# Designing a minibinder for a Streptomyces universal stress protein

The target is a universal stress protein from Streptomyces.

Target sequence: MSTVVATDTPVVLVRVADDPDGPGTGSGAEIVVGVDIHEACDRVLAFAFEEAARRSCPLRAVHGWKMPAAYTYVPFFDPDNERDIGRSVTHMVGDMLLPWQHKFPDVSVSHNVFMGSAGEHLVRASQGAGLVVVGRHVRRSPFGAHLGSVAHAVLHHAAAPVAVVAHA

Starting binder: MSELLRELMRAIERLARKRGLEVVDMRLIDKDGQELLAVTVRKGKHYAVFAIPYPPEDKDDALSDIDFEFILFAYKVANQ

Predicted complex (target, then binder):
């Protein structure tokens, strides 16, 4: 089936739905957007919110995080630190979404934050989604644009259409 | 100092600045046979120390790890 070629445009739509009778093809199926607290996600979030508003469907933001590797050099791992970090990241993602919720008050928004692979979670969520939105880095190098590991996983495995939006 | 160390220190300063933090010290330390690059940052009157392995197995991953720590610290200070 067709593959959308990456271009100079900020948005690339890739893959059509593989199951025309599946839950991800109906009206009102949610949009799932991968967000990253390391990056300014304005273009990604703008696209996701505009599309959710256009479709009159819910939007779900997904973010995955991992414990820094330096923690392997601490004598003890503390599970309470993991829970506290997860709570902080959840609040940060919520804060990231808040201005967009104000701009698009009719879009029903939720978010999920977990420790682990964002790509795997997004692929799983794609089975019920009408669209999966992910960002990519635009690299200023002689080797051209580079897809991140999350975008790569979603493009190869998602069960829903995928929009890849260039960050700034 | 090595070229790798200079490169890491410059990248770490850029990340800290992006998060509104001042780097006040960076030094190599040894913890249990593992060399670490220890980084002290400040925001207002709050200080924190973070570390990455040196040399890192994956430079970009190590920078992402310390950037995550910077993000958490900056958020905590802003919402204290």

All structures here are computed, and every effect on binding is a prediction rather than a measurement.

## 1. L36->M and L72->M

Replacing both binder leucines with methionine is predicted to be neutral, so the parent sequence stays. Position 36 leaves target Y73 and only grazes Y71, while position 72 trades target I85 for M92. The binder shifts, and new contacts, including a backbone hydrogen bond from its A51 to target Y71, may offset the losses.

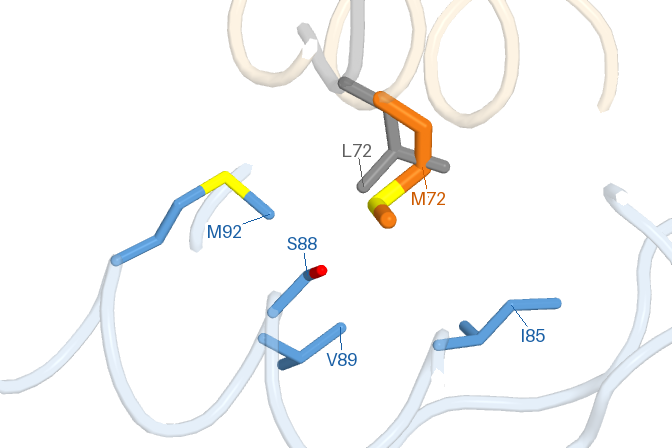
L72->M near target I85, S88, V89 and M92, with the old side chain gray, the new one orange and target residues blue. Each close-up shows one of several predicted models, with close polar atoms joined by dashes; the description keeps to bonds found in a majority of the models.

## 2. Y75->A

The Y75->A variant is predicted to bind worse and is dropped. On the binder's second helix, the tyrosine rests against target H91 and M92 and hydrogen-bonds to D95. Alanine has neither ring nor hydroxyl, which may explain why the binder can no longer be placed reliably.

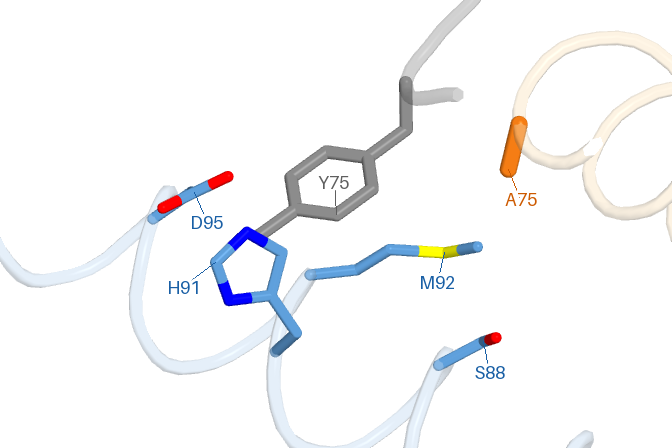
Y75->A beside target S88, H91, M92 and D95.

## 3. S64->A

S64->A leaves predicted affinity about the same and is not kept. Serine and alanine both just brush target H38 from the second helix, so the serine hydroxyl seems to contribute little.

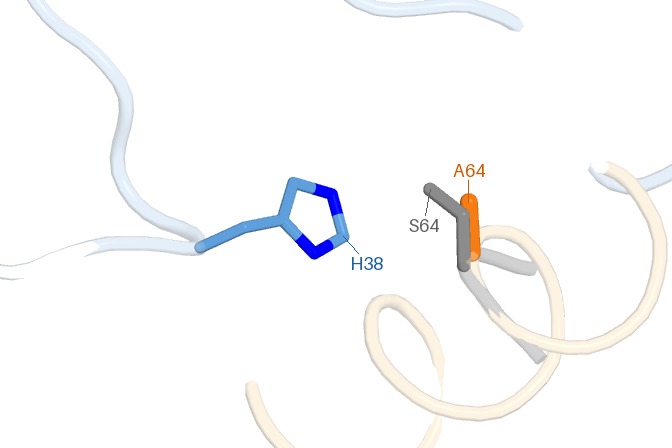
S64->A next to target H38.

## 4. D65->F and F68->N

Together, D65->F and F68->N are expected to reduce affinity, and the parent sequence stands. Binder D65 forms a salt bridge with target K66, touches P68 and hydrogen-bonds to the A69 backbone. Binder F68 nestles among target I37, W65, P68, I85 and V89. The variant has no dependable pose; losing the charge or putting an amide in a hydrophobic patch could each be responsible.

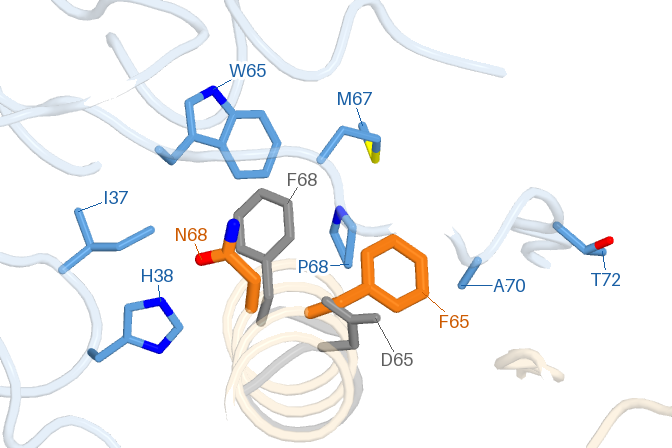
F68->N and D65->F with target I37, W65, P68 and their neighbours.

## 5. R19->K, A51->D, S64->A and I71->V

This combination is inferior by the score and is set aside. In the parent sequence, R19 hydrogen-bonds to the target's H38 backbone, A51 skims target A70, and I71 lies against target I37, H38 and M92. Shorter side chains at 19 and 71, or a new charge at 51, might disturb these contacts, but the variant's placement is too uncertain to tell.

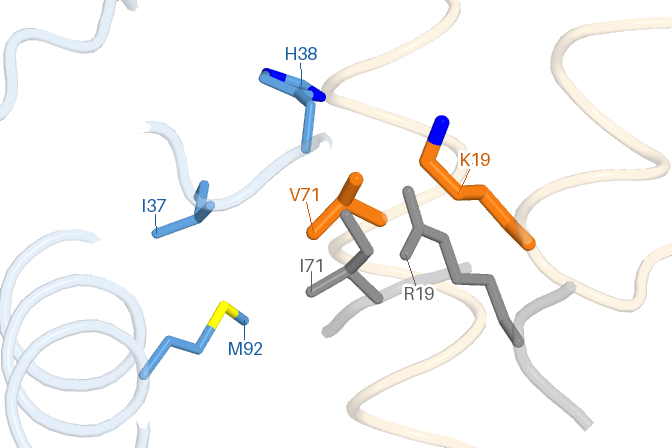
I71->V and R19->K near target I37, H38 and M92.

## 6. R19->Q and S64->A

Pairing R19->Q with S64->A is predicted to be deleterious, and neither is retained. No convincing pose emerges. Because S64->A alone is neutral, suspicion falls on the first helix's R19: the shorter, uncharged glutamine may not reproduce its hydrogen bond to the target's H38 backbone.

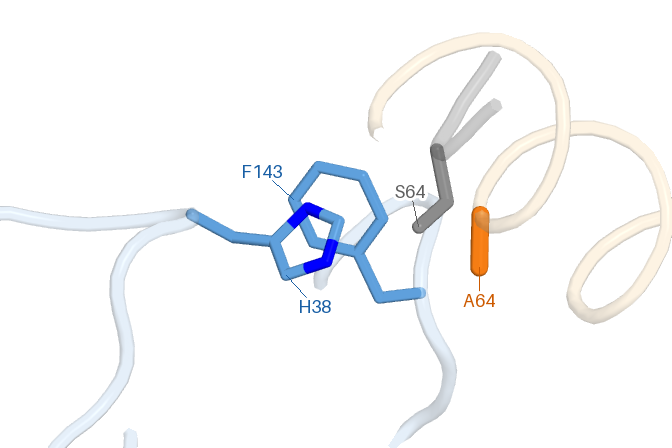
S64->A with target H38 and F143.

## 7. L72->A

With L72->A, the binder is predicted to bind worse, so leucine stays. Leucine contacts target I85, whereas the alanine variant lacks a trustworthy pose. Since methionine is tolerated in the first variant, this position appears to need hydrophobic bulk more than one exact shape.

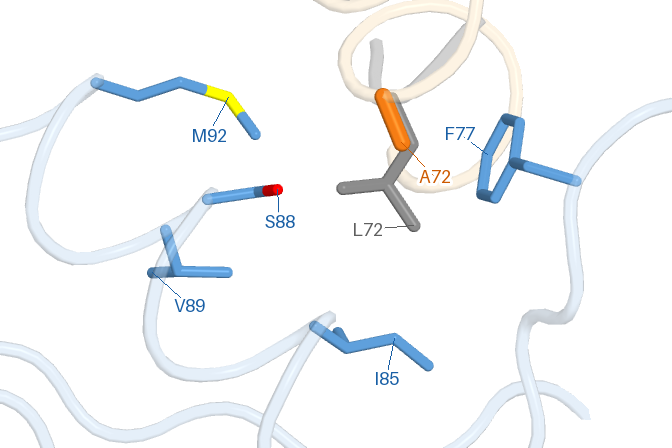
L72->A among target F77, I85, S88, V89 and M92.

## 8. K59->P

K59->P is expected to enhance affinity, and this variant becomes the parent sequence. The lysine, early in the second helix, has no lasting target contact, but proline meets the ring of target F143. The binder shifts, bringing its first-helix L4, E7 and L8 onto the same ring. This largely nonpolar cluster plausibly outweighs the contacts lost by binder Q34 and L36 with target Y73, and by binder D65 with target P68.

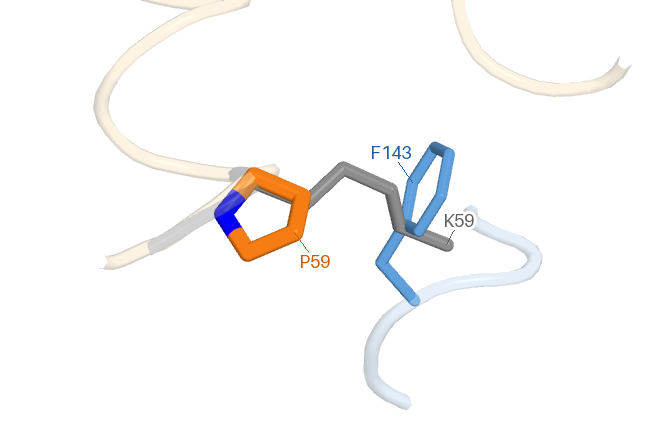
K59->P beside target F143, with the old binder laid onto the new pose.

## 9. K18->E and Y75->L

The variant carrying K18->E and Y75->L is predicted to bind far worse and is discarded. In the new parent sequence, K18 bonds to the target's H38 backbone and pairs with E39, while binder Y75 touches target S88 and M92 and hydrogen-bonds to H91. Glutamate could repel E39, and leucine cannot supply tyrosine's hydrogen bond. With two replacements and no reliable pose, the cause remains open.

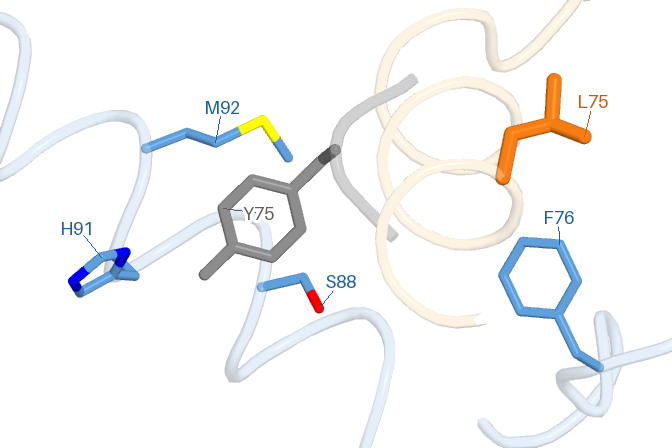
Y75->L near target F76, S88, H91 and M92, with the variant laid onto the earlier design's pose.

## 10. L4->E

L4->E is predicted to be neutral and is not adopted. Leucine touches target F143, while glutamate makes no persistent contact. This part of the cluster seems dispensable, perhaps because other binder residues still cover the ring.

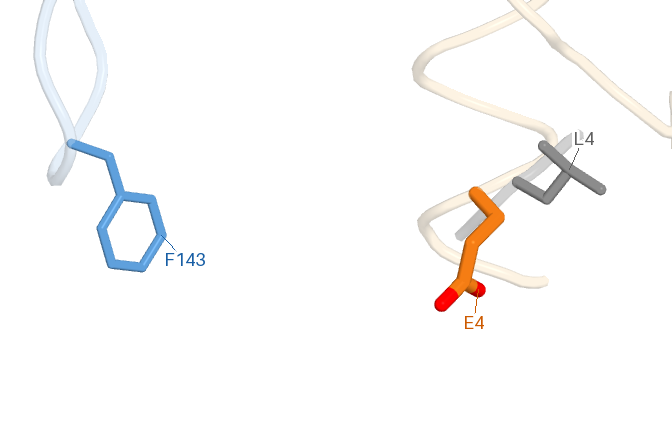
L4->E next to target F143.

## 11. Y75->R

By the score, Y75->R is far inferior, and tyrosine remains. The variant cannot be positioned with confidence. Arginine can donate hydrogen bonds, but its flexible, charged side chain is probably a poor substitute for a ring lying against target S88 and M92.

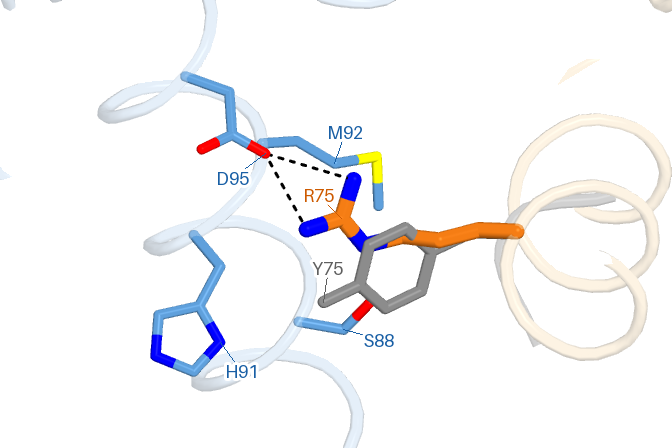
Y75->R facing target S88, H91, M92 and D95.

## 12. A51->S and Y75->R

Combining A51->S with Y75->R is expected to reduce affinity, leaving the parent sequence unchanged. Arginine keeps the contact with target M92 but loses S88 and H91. On the binder's third strand, position 51 loses its backbone hydrogen bond to target Y71, and binder K76 also lets go of target D84 and S88. Given the previous variant, arginine alone could account for the decline.

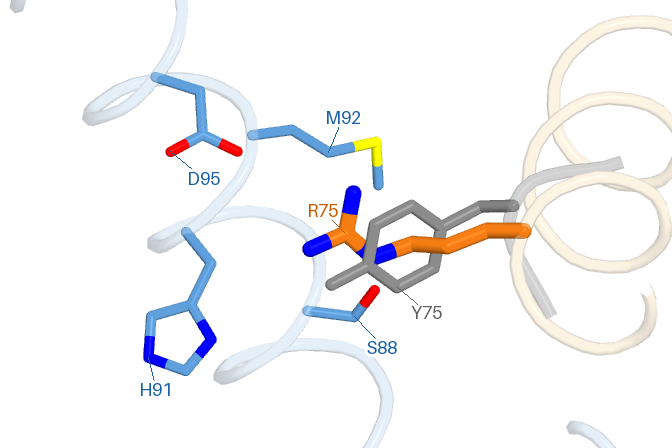
Y75->R with target S88, H91, M92 and D95.

## 13. D61->E and S64->Y

With D61->E and S64->Y, the binder is predicted to bind far better, and both enter the parent sequence. Glutamate preserves the salt bridge to target K66. Where serine only grazes target H38, tyrosine lies against both H38 and D36 and hydrogen-bonds to D36. Its greater reach is a plausible explanation, although neither replacement is tested alone.

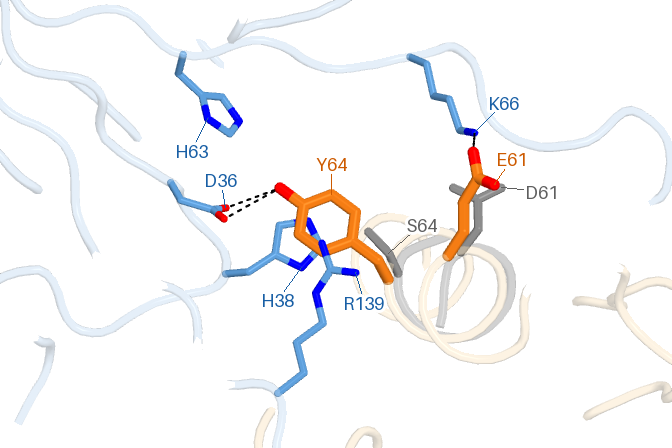
S64->Y and D61->E among target D36, H38, H63, K66 and R139.

## 14. Q34->E

Q34->E makes no real difference to predicted binding and is left behind. Glutamine on the second strand has no stable target contact, and glutamate hardly reaches target Y71, so the added charge apparently finds no partner.

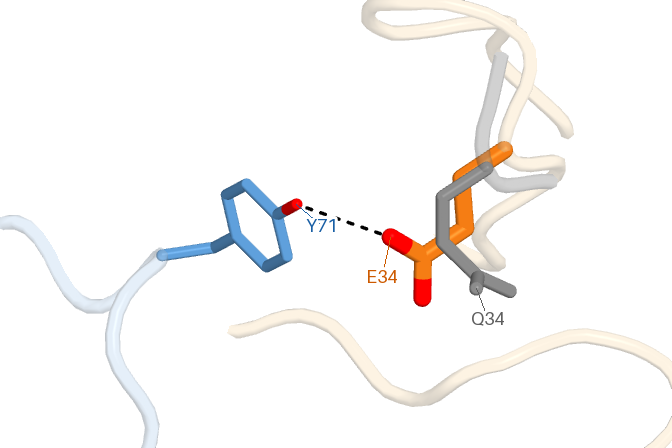
Q34->E near target Y71.

## 15. L8->F, R19->S, A51->V and I71->Q

These four replacements are predicted to be strongly deleterious, and none is kept. In the parent sequence, L8 touches target F143, R19 holds target H38, A51 skims target A69 and Y71, and I71 meets target I37, H38 and M92. No credible pose remains. Losing arginine's reach and making position 71 polar are likely costs, though crowding at 8 or 51 could contribute.

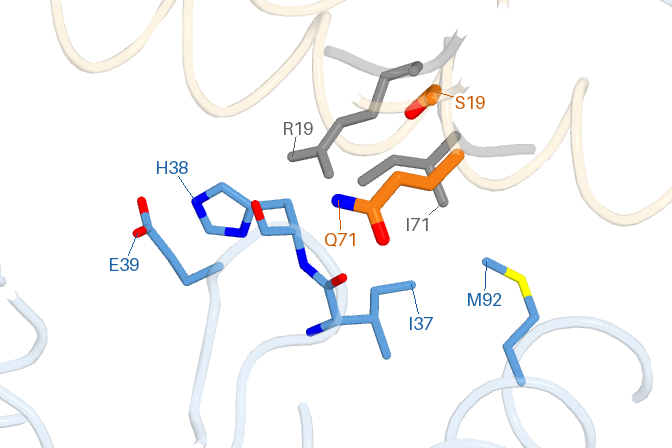
I71->Q and R19->S beside target I37, H38, E39 and M92.

## 16. V24->L and E69->Y

The V24->L and E69->Y variant is about level by the score, so the parent sequence holds. Binder position 24 has no steady target contact either way. At 69, glutamate touches target P68 and hydrogen-bonds to T72, while tyrosine covers P68, A70 and T72 and bonds to the P79 backbone. Further contacts appear elsewhere, so the contacts do not explain the lack of gain.

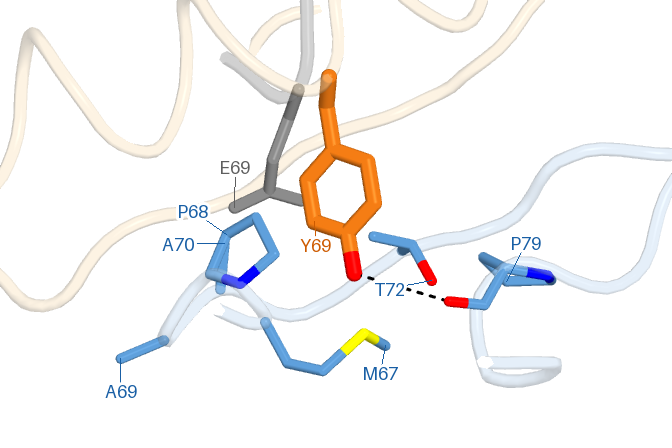
E69->Y with target P68, A70, T72, P79 and their neighbours.

## 17. E7->A, H46->Y, Y47->V and E69->L

This set is predicted to be beneficial and is carried forward. Binder positions 7 and 46 still touch target F143 and F76, respectively, and 47 remains peripheral. Leucine at 69 keeps target P68 but gives up the T72 hydrogen bond. Binder A51 regains its backbone bond to target Y71, and binder D65 engages target P68 and the A69 backbone. Removing charges beside nonpolar target residues may help, but no single replacement can be credited.

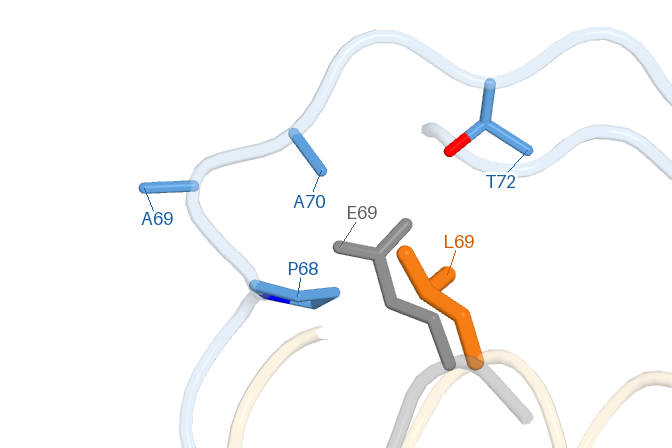
E69->L near target P68, A69, A70 and T72.

## What the predictions favor

The best design carries E7->A, H46->Y, Y47->V, K59->P, D61->E, S64->Y and E69->L. It has a confidently modelled interface and is predicted to bind far better than the start.

Final binder: MSELLRALMRAIERLARKRGLEVVDMRLIDKDGQELLAVTVRKGKYVAVFAIPYPPEDPDEALYDIDFLFILFAYKVANQ

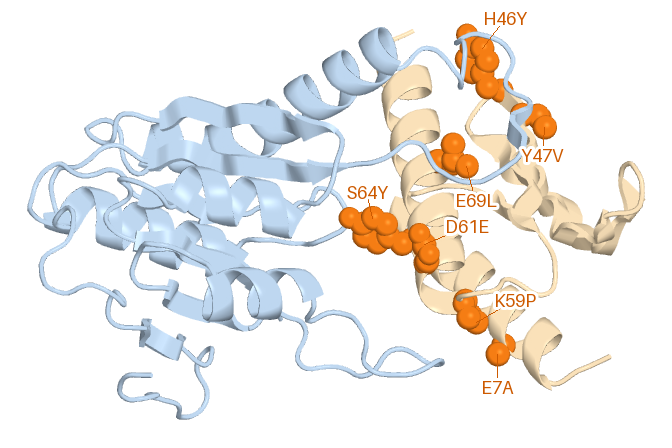
The final complex, with the target pale blue, the binder pale orange and side chains that differ from the start as orange spheres.

The predictions favor a hydrophobic face on the binder's second helix, with F68, I71 and a bulky residue at 72 covering target I37, W65, I85, V89 and M92. Tyrosine is preferred at 75. Polar contacts border this face: acidic residues at binder 61 and 65 pair with target K66, binder R19 and D67 hold target H38, and binder Y64 reaches target D36.

Two further patches complete the modelled interface. Nonpolar binder residues, including L8, P59 and L63, surround target F143. The binder's third strand pairs its V49 and A51 backbone with target Y73 and Y71, while its Y46 meets target F76.

The predictions argue against alanine at binder 72 or 75, arginine at 75 and, probably, replacing R19. Polar residues at 68 or 71 also look risky, though that evidence comes only from combined replacements.